# Mutating a minibinder against the Gordonia head-to-tail stopper

The target is the head-to-tail stopper from Gordonia.

Target sequence: MARDPLAMWWRMPVEVRRLIGSGPYGDTFDNDTQILGKLRSGNRLIRDATGAQVVSSSGAAFPVDTDTIPVGSQARLPGGGWRTVIAEARHQTGTGKTPDYYSIDLD

Starting binder sequence: SDREEYLRIVRRYERRLQALAARRGSDDDVFDLFMDFLDTVREVEEEVEVSDDPVELFFEQFQRIFRRLDRD

Here is the predicted structure of the unmutated complex.
């Protein structure tokens, strides 16, 4: 694994609970965990898992080796409440020219 | 062409980064700008094979500027 040039930014604690199942009584989440990442502020127009355009009000980026946070999971940014993950992407170009990272977008 | 559009994007973000550094923008501002740049150029790169040289040069400039802001 190449050195992570973005490591100086992974300093903000983001609480995450990953969606592991859905049933007749609602969604099931894994245990809460804390991942150090970097907040992204500002609205973004993104495409969700179905290809529909939605507005994301906030998000976070993490080291590229972060365990996947599926769409439908919950995340809590510092000072905020739980929000739903509406998109996630692992950013690896394979060229080594741009940094690798993992991102989520929240509703 | 796609290459010409790609180069226009790179130049636009280079100007924005230099302006941000000139006004001593915050670490959060620098991060947001860089992520916006990456998201924008990846859309173009997905459709056309594009040389990595301009992106590599921008990233080197970005790292140099960021290190200066982080120390301040």

Every structure and every effect on binding described here was computed, not measured in an experiment.

## Step 1: Phe59→Trp

Phe59, in the binder's third helix, had no contacts that could be assigned, because the starting design could not be placed reliably on the target. The binder with Phe59→Trp was predicted to roughly match that design. Its placement was just as uncertain, so the larger ring revealed little, and the starting design remained the running best.

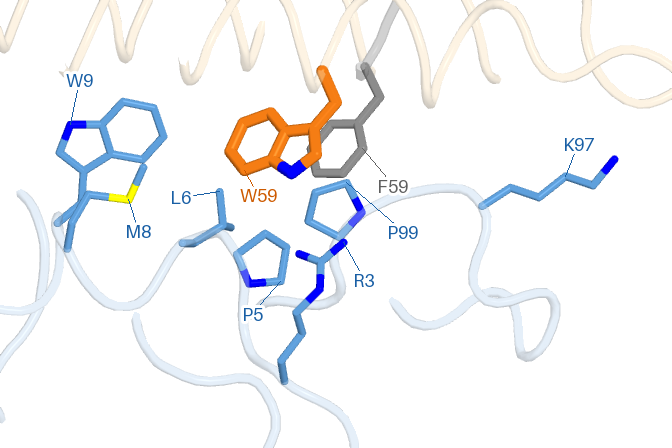
Phe59→Trp with target Pro5, Leu6, Trp9 and Pro99, showing the old side chain in gray, the new one in orange and target residues in blue. In every panel, a dashed line is a polar contact in that particular model; only those that persist from model to model count as bonds in the text.

## Step 2: Leu38→Lys

Leu38, in the binder's second helix, likewise had no known partners. Leu38→Lys appeared to improve predicted binding greatly, and the variant became the running best.

The complex now had a defined geometry. The lysine lay against target His91, Thr98, Pro99 and Tyr101, hydrogen-bonded to Thr98 and the Pro99 backbone, and formed a salt bridge with Asp100. Its long chain and positive tip probably suited this loop, whose acid and hydrogen-bond acceptors leucine could not satisfy.

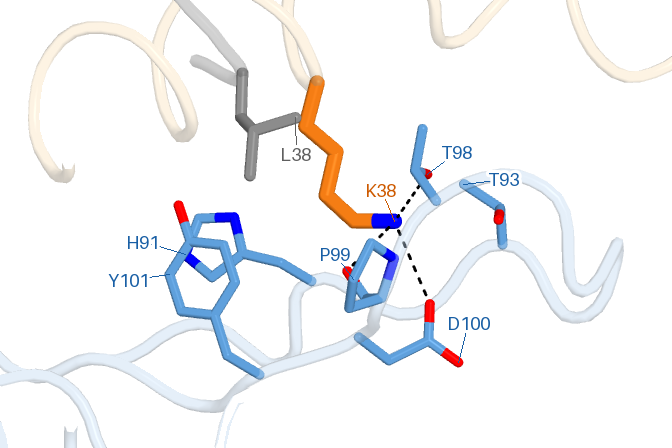
Leu38→Lys with target His91, Thr93, Thr98, Pro99, Asp100 and Tyr101.

## Step 3: Phe66→Lys

Phe66, in the binder's third helix, rested against target Met8 and Trp9. The Phe66→Lys variant was predicted to bind far more strongly than the running best, and replaced it, with Lys38 carried forward.

Lys66 kept both partners. Elsewhere, binder Tyr6 met target Lys97 and binder Lys38 added hydrogen bonds to Thr93 and the Thr98 backbone, while the backbone of binder Glu45 lost its bond to Lys97. Lysine's hydrocarbon stem may have preserved the local packing while letting the binder settle better against the distant loop.

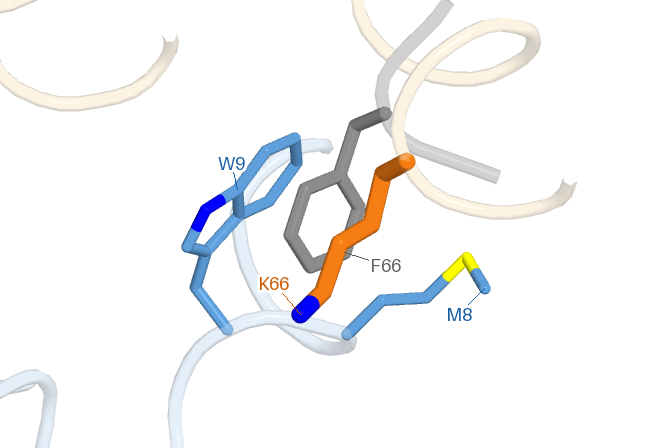
Phe66→Lys with target Met8 and Trp9.

## Step 4: Asp52→Ala

Asp52, in the loop between the binder's second and third helices, made no lasting contact with the target. Given Asp52→Ala, predicted binding dropped sharply, and the mutation was not kept.

Alanine also stayed clear of the target, but binder Lys38 lost its hydrogen bond to Thr93. The local contacts did not explain so large an effect. Aspartate often stabilizes turns, and may have done so here.

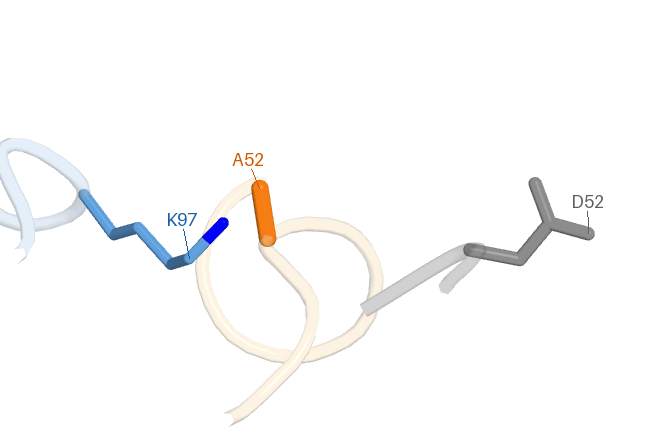
Asp52→Ala with target Lys97, the earlier binder superimposed on the variant's pose.

## Step 5: Phe62→Tyr

Phe62, in the binder's third helix, sat against target Leu6 and Trp9. What Phe62→Tyr did in the model was greatly reduce binding, so phenylalanine stayed.

Tyrosine touched Trp9 but no longer Leu6. Binder Lys38 lost its bonds to Thr93 and the Thr98 backbone, and binder Glu46 left Thr95. The added hydroxyl probably fitted poorly in this nonpolar patch and shifted the binder.

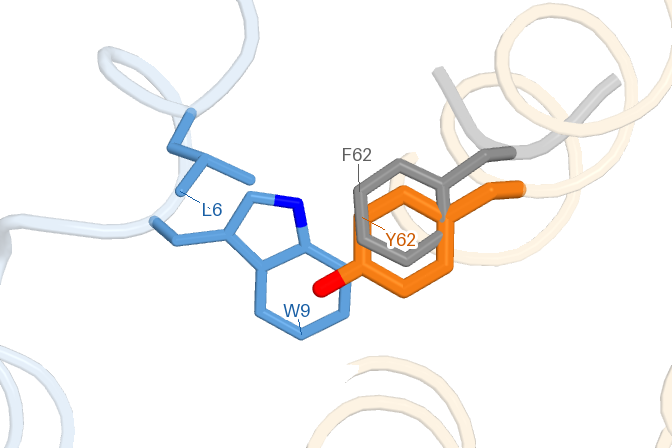
Phe62→Tyr with target Leu6 and Trp9.

## Step 6: Asp27→Thr

Asp27, early in the binder's second helix, formed a salt bridge with the target's Lys38. The binder with Asp27→Thr was predicted to underperform the running best by a wide margin and was set aside.

Thr27 touched target Trp9 instead. Binder Phe59 moved from Thr98 to Leu6 and binder Gln63 bonded to Trp9, while the binder's Lys38 and Glu46 lost their links to Thr93 and Thr95, respectively. The new contacts apparently could not repay the loss of the charge pair and the loosened hold on the loop.

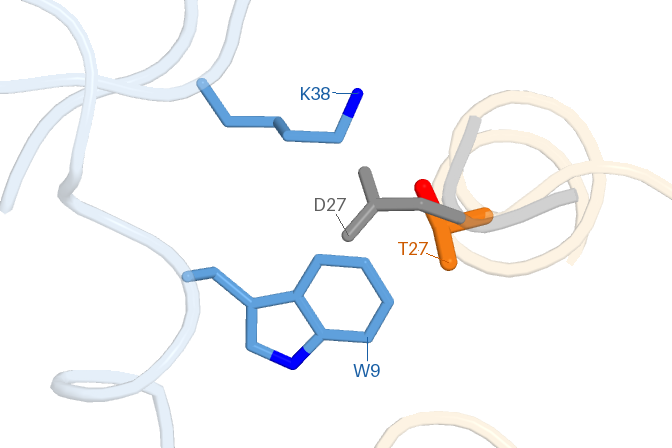
Asp27→Thr with target Trp9 and Lys38.

## Step 7: Met35→Leu

Met35, in the binder's second helix, leaned on target Tyr101. Met35→Leu appeared to impair predicted binding severely and was discarded.

Leucine still reached Tyr101, and binder Glu45 gained a bond to the Thr98 backbone. However, binder Tyr6 left Lys97, and binder Lys38 lost its bonds to Thr93 and the Thr98 backbone. A branched side chain may have seated the helix differently from the slender, flexible methionine.

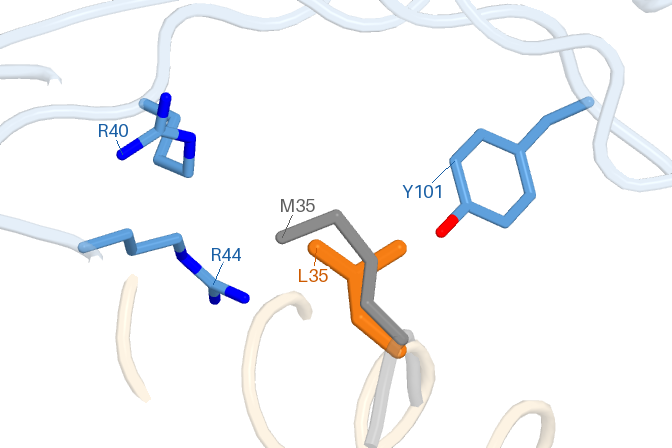
Met35→Leu with target Arg40, Arg44 and Tyr101.

## Step 8: Phe34→Leu

Phe34, in the binder's second helix, nestled among target Leu6, Pro99 and Tyr101. The Phe34→Leu variant was expected to bind far less strongly than the running best, which was retained.

No dependable arrangement of the complex emerged. Leucine kept the hydrophobic character, but probably lacked the reach and flat face needed to span these residues.

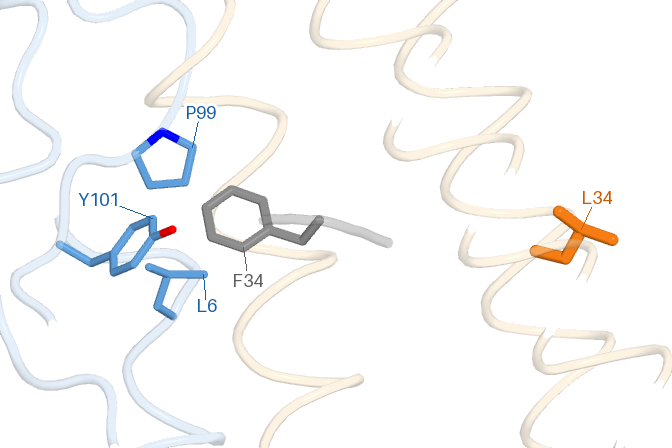
Phe34→Leu with target Leu6, Pro99 and Tyr101, the variant superimposed on the earlier pose.

## Step 9: Glu45→Asp

Glu45, late in the binder's second helix, hydrogen-bonded to target Thr93, Thr95 and Thr98 and lay against those residues and Lys97. With Glu45→Asp, computed binding fell steeply, and glutamate was kept.

Aspartate held no persistent contact with the target. Binder Lys38 came to rest against Thr98 but lost its bond to Thr93, and binder Tyr6 left Lys97. With the charge unchanged, the likely cause was a side chain too short to bring its carboxylate to the threonine hydroxyls.

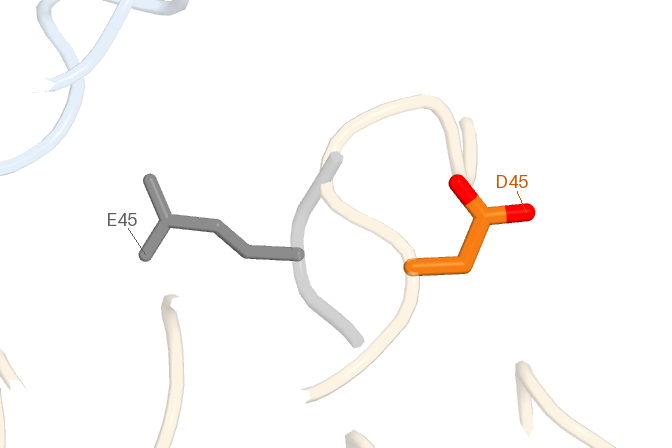
Glu45→Asp, with the earlier binder superimposed on the variant's pose and no target residue near enough to draw.

## Step 10: Arg67→Lys

Arg67, in the binder's third helix, touched target Met8. The modelled effect of Arg67→Lys was a large reduction in binding, and it was not carried forward.

Lysine did not maintain the Met8 contact. The binder's Tyr6, Lys38 and Glu46 also lost their respective links to Lys97, Thr93 and Thr95. Arginine's longer reach and flat guanidinium group may have mattered more than its charge.

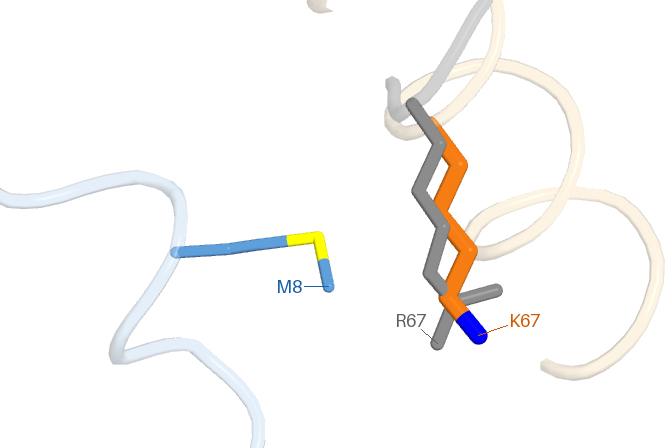
Arg67→Lys with target Met8.

## Step 11: Glu46→Thr

Glu46, near the end of the binder's second helix, lay against target Thr93 and Thr95. The binder with Glu46→Thr was predicted to underperform the running best, by a clear but not large margin, and was dropped.

Threonine reached only Thr95, and binder Arg67 slipped off Met8. The shorter side chain probably covered too little of the loop.

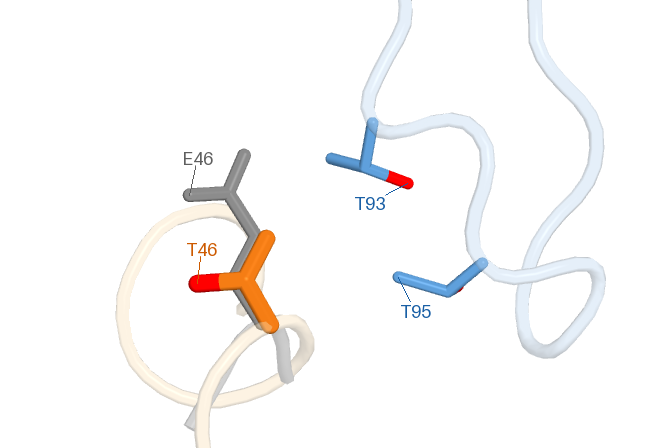
Glu46→Thr with target Thr93 and Thr95.

## Step 12: Phe31→Asp

Phe31, in the binder's second helix, fitted among the target's Trp9, Trp10, Lys38 and Ala61. Phe31→Asp appeared to weaken predicted binding greatly and was rejected.

The variant could not be positioned with any certainty. Although a target lysine was nearby, a small charged group was presumably a poor substitute for a ring buried beside tryptophans.

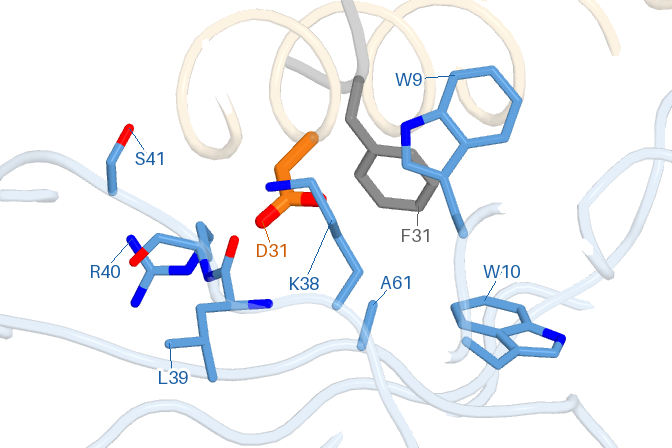
Phe31→Asp with target Trp9, Trp10, Lys38 and Ala61, the variant superimposed on the earlier pose.

## Step 13: Glu46→Phe

Binder Glu46, still in contact with target Thr93 and Thr95, was mutated again. The Glu46→Phe variant was predicted to bind about as strongly as the running best, which stayed in place.

Phenylalanine covered both threonines, although binder Lys38 lost its bond to the Thr98 backbone. Together with the threonine variant, this suggested that position 46 needed enough size to reach both residues, rather than a negative charge.

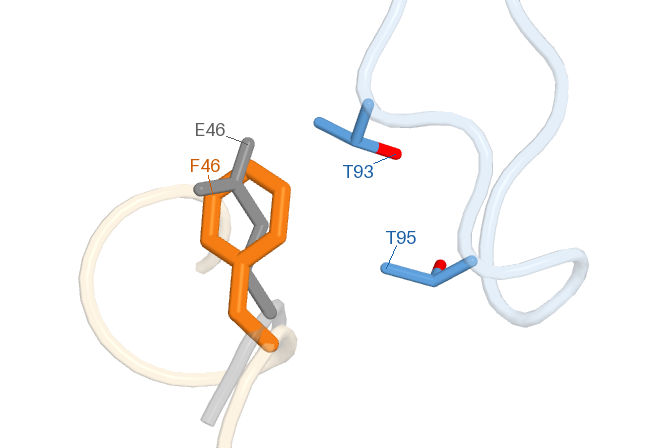
Glu46→Phe with target Thr93 and Thr95.

## Step 14: Val55→Ala

Val55, at the start of the binder's third helix, pressed against target Lys97. Given Val55→Ala, predicted binding dropped a long way, so valine was retained.

Alanine only grazed Lys97 and Thr98. Binder Asp53 and the Glu45 backbone picked up contacts with Lys97, while binder Glu46 left Thr95. Valine's bulk probably supported the lysine's hydrocarbon stem in a way that the rearranged contacts could not.

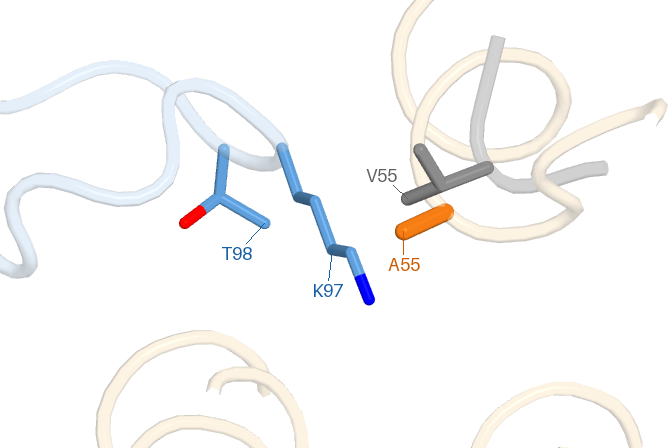
Val55→Ala with target Lys97 and Thr98.

## Step 15: Glu45→Ile

Binder Glu45, the hydrogen-bond partner of target Thr93, Thr95 and Thr98, was next given a nonpolar replacement. What Glu45→Ile did was cut predicted binding heavily, and it was not adopted.

The model no longer settled on a binding geometry. Isoleucine's side chain cannot accept hydrogen bonds, so this and the aspartate result suggested that the site required both a polar tip and the length to deliver it.

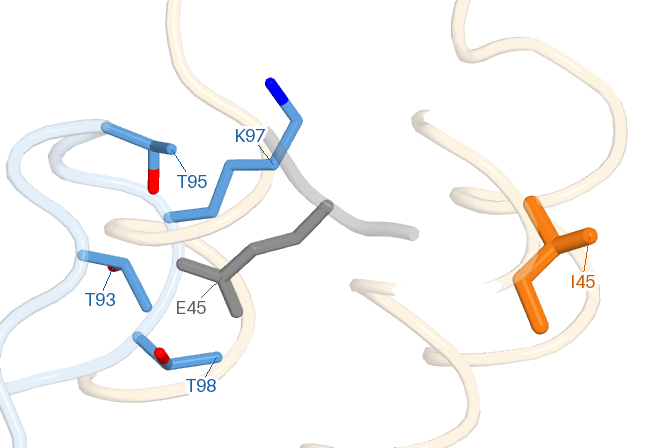
Glu45→Ile with target Thr93, Thr95, Lys97 and Thr98, the variant superimposed on the earlier pose.

## Step 16: Lys38→Glu

The binder's Lys38 bonded to target Thr93, Thr98 and the backbone of Thr98 and Pro99, rested on Pro99 and paired with Asp100. The binder with Lys38→Glu was predicted to fall far short of the running best, and lysine stayed.

As with leucine here, the complex had no reliable structure. Glutamate could not donate the same hydrogen bonds and was probably repelled by Asp100.

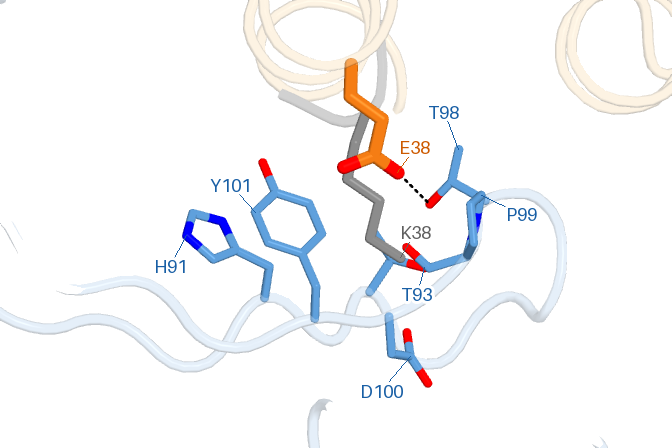
Lys38→Glu with target Thr93, Thr98, Pro99 and Asp100.

## Step 17: Asp28→Trp

Asp28, in the binder's second helix, joined Asp27 in pairing with the target's Lys38. Asp28→Trp appeared to damage predicted binding severely and was not kept.

The variant's placement was unresolved. Loss of the salt bridge, crowding by the indole ring, or both could have been responsible.

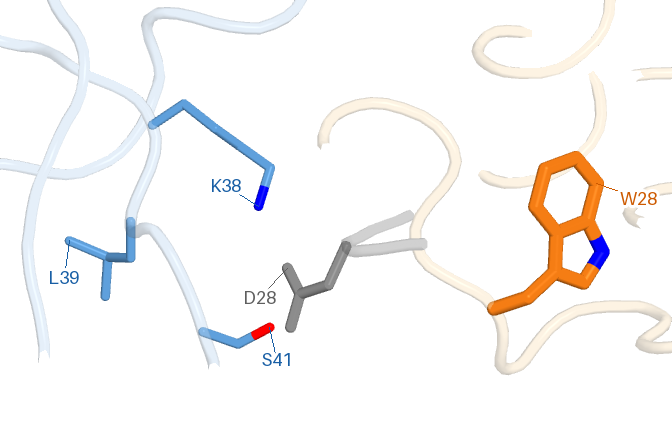
Asp28→Trp with target Lys38, Leu39 and Ser41, the variant superimposed on the earlier pose.

## What the predictions favored

The best design overall carried Leu38→Lys/Phe66→Lys. It was predicted to bind far better than the starting design, through a well-defined interface.

Final binder sequence: SDREEYLRIVRRYERRLQALAARRGSDDDVFDLFMDFKDTVREVEEEVEVSDDPVELFFEQFQRIKRRLDRD

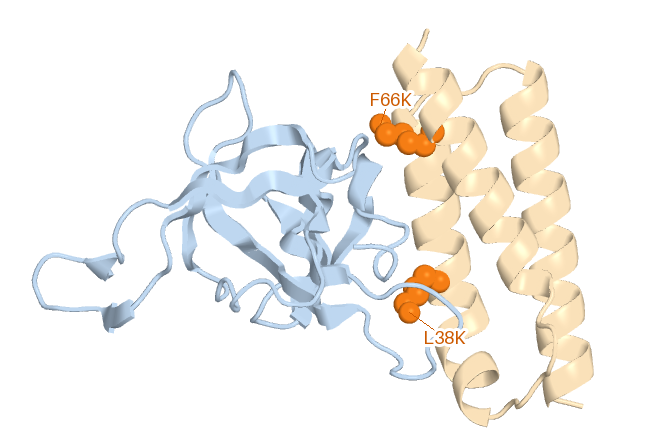
The final complex, with the target in pale blue, the binder in pale orange and the side chains that differ from the start as orange spheres.

Along the target loop from Thr93 to Asp100, the predictions favored long polar side chains: a positive hydrogen-bond donor at binder position 38 and glutamate at 45. Beside them, position 46 accepted either glutamate or phenylalanine, both large enough to reach Thr93 and Thr95, and Val55 supplied bulk against Lys97.

On the nonpolar surface formed by target Leu6, Trp9, Trp10, Pro99 and Tyr101, they favored phenylalanine at binder positions 31, 34 and 62 and methionine at 35. Around this core, they preferred aspartates at 27 and 28 facing the target's Lys38, and Lys66 and Arg67 against Met8. Asp52 was also worth keeping, despite lying outside the interface.

The predictions argued against shortening side chains that reached the loop, removing or reversing paired charges, and adding polarity to the aromatic core. Even conservative exchanges such as Glu→Asp, Arg→Lys, Met→Leu and Phe→Tyr were costly in the model, suggesting that this target selects for length and shape as well as chemical class.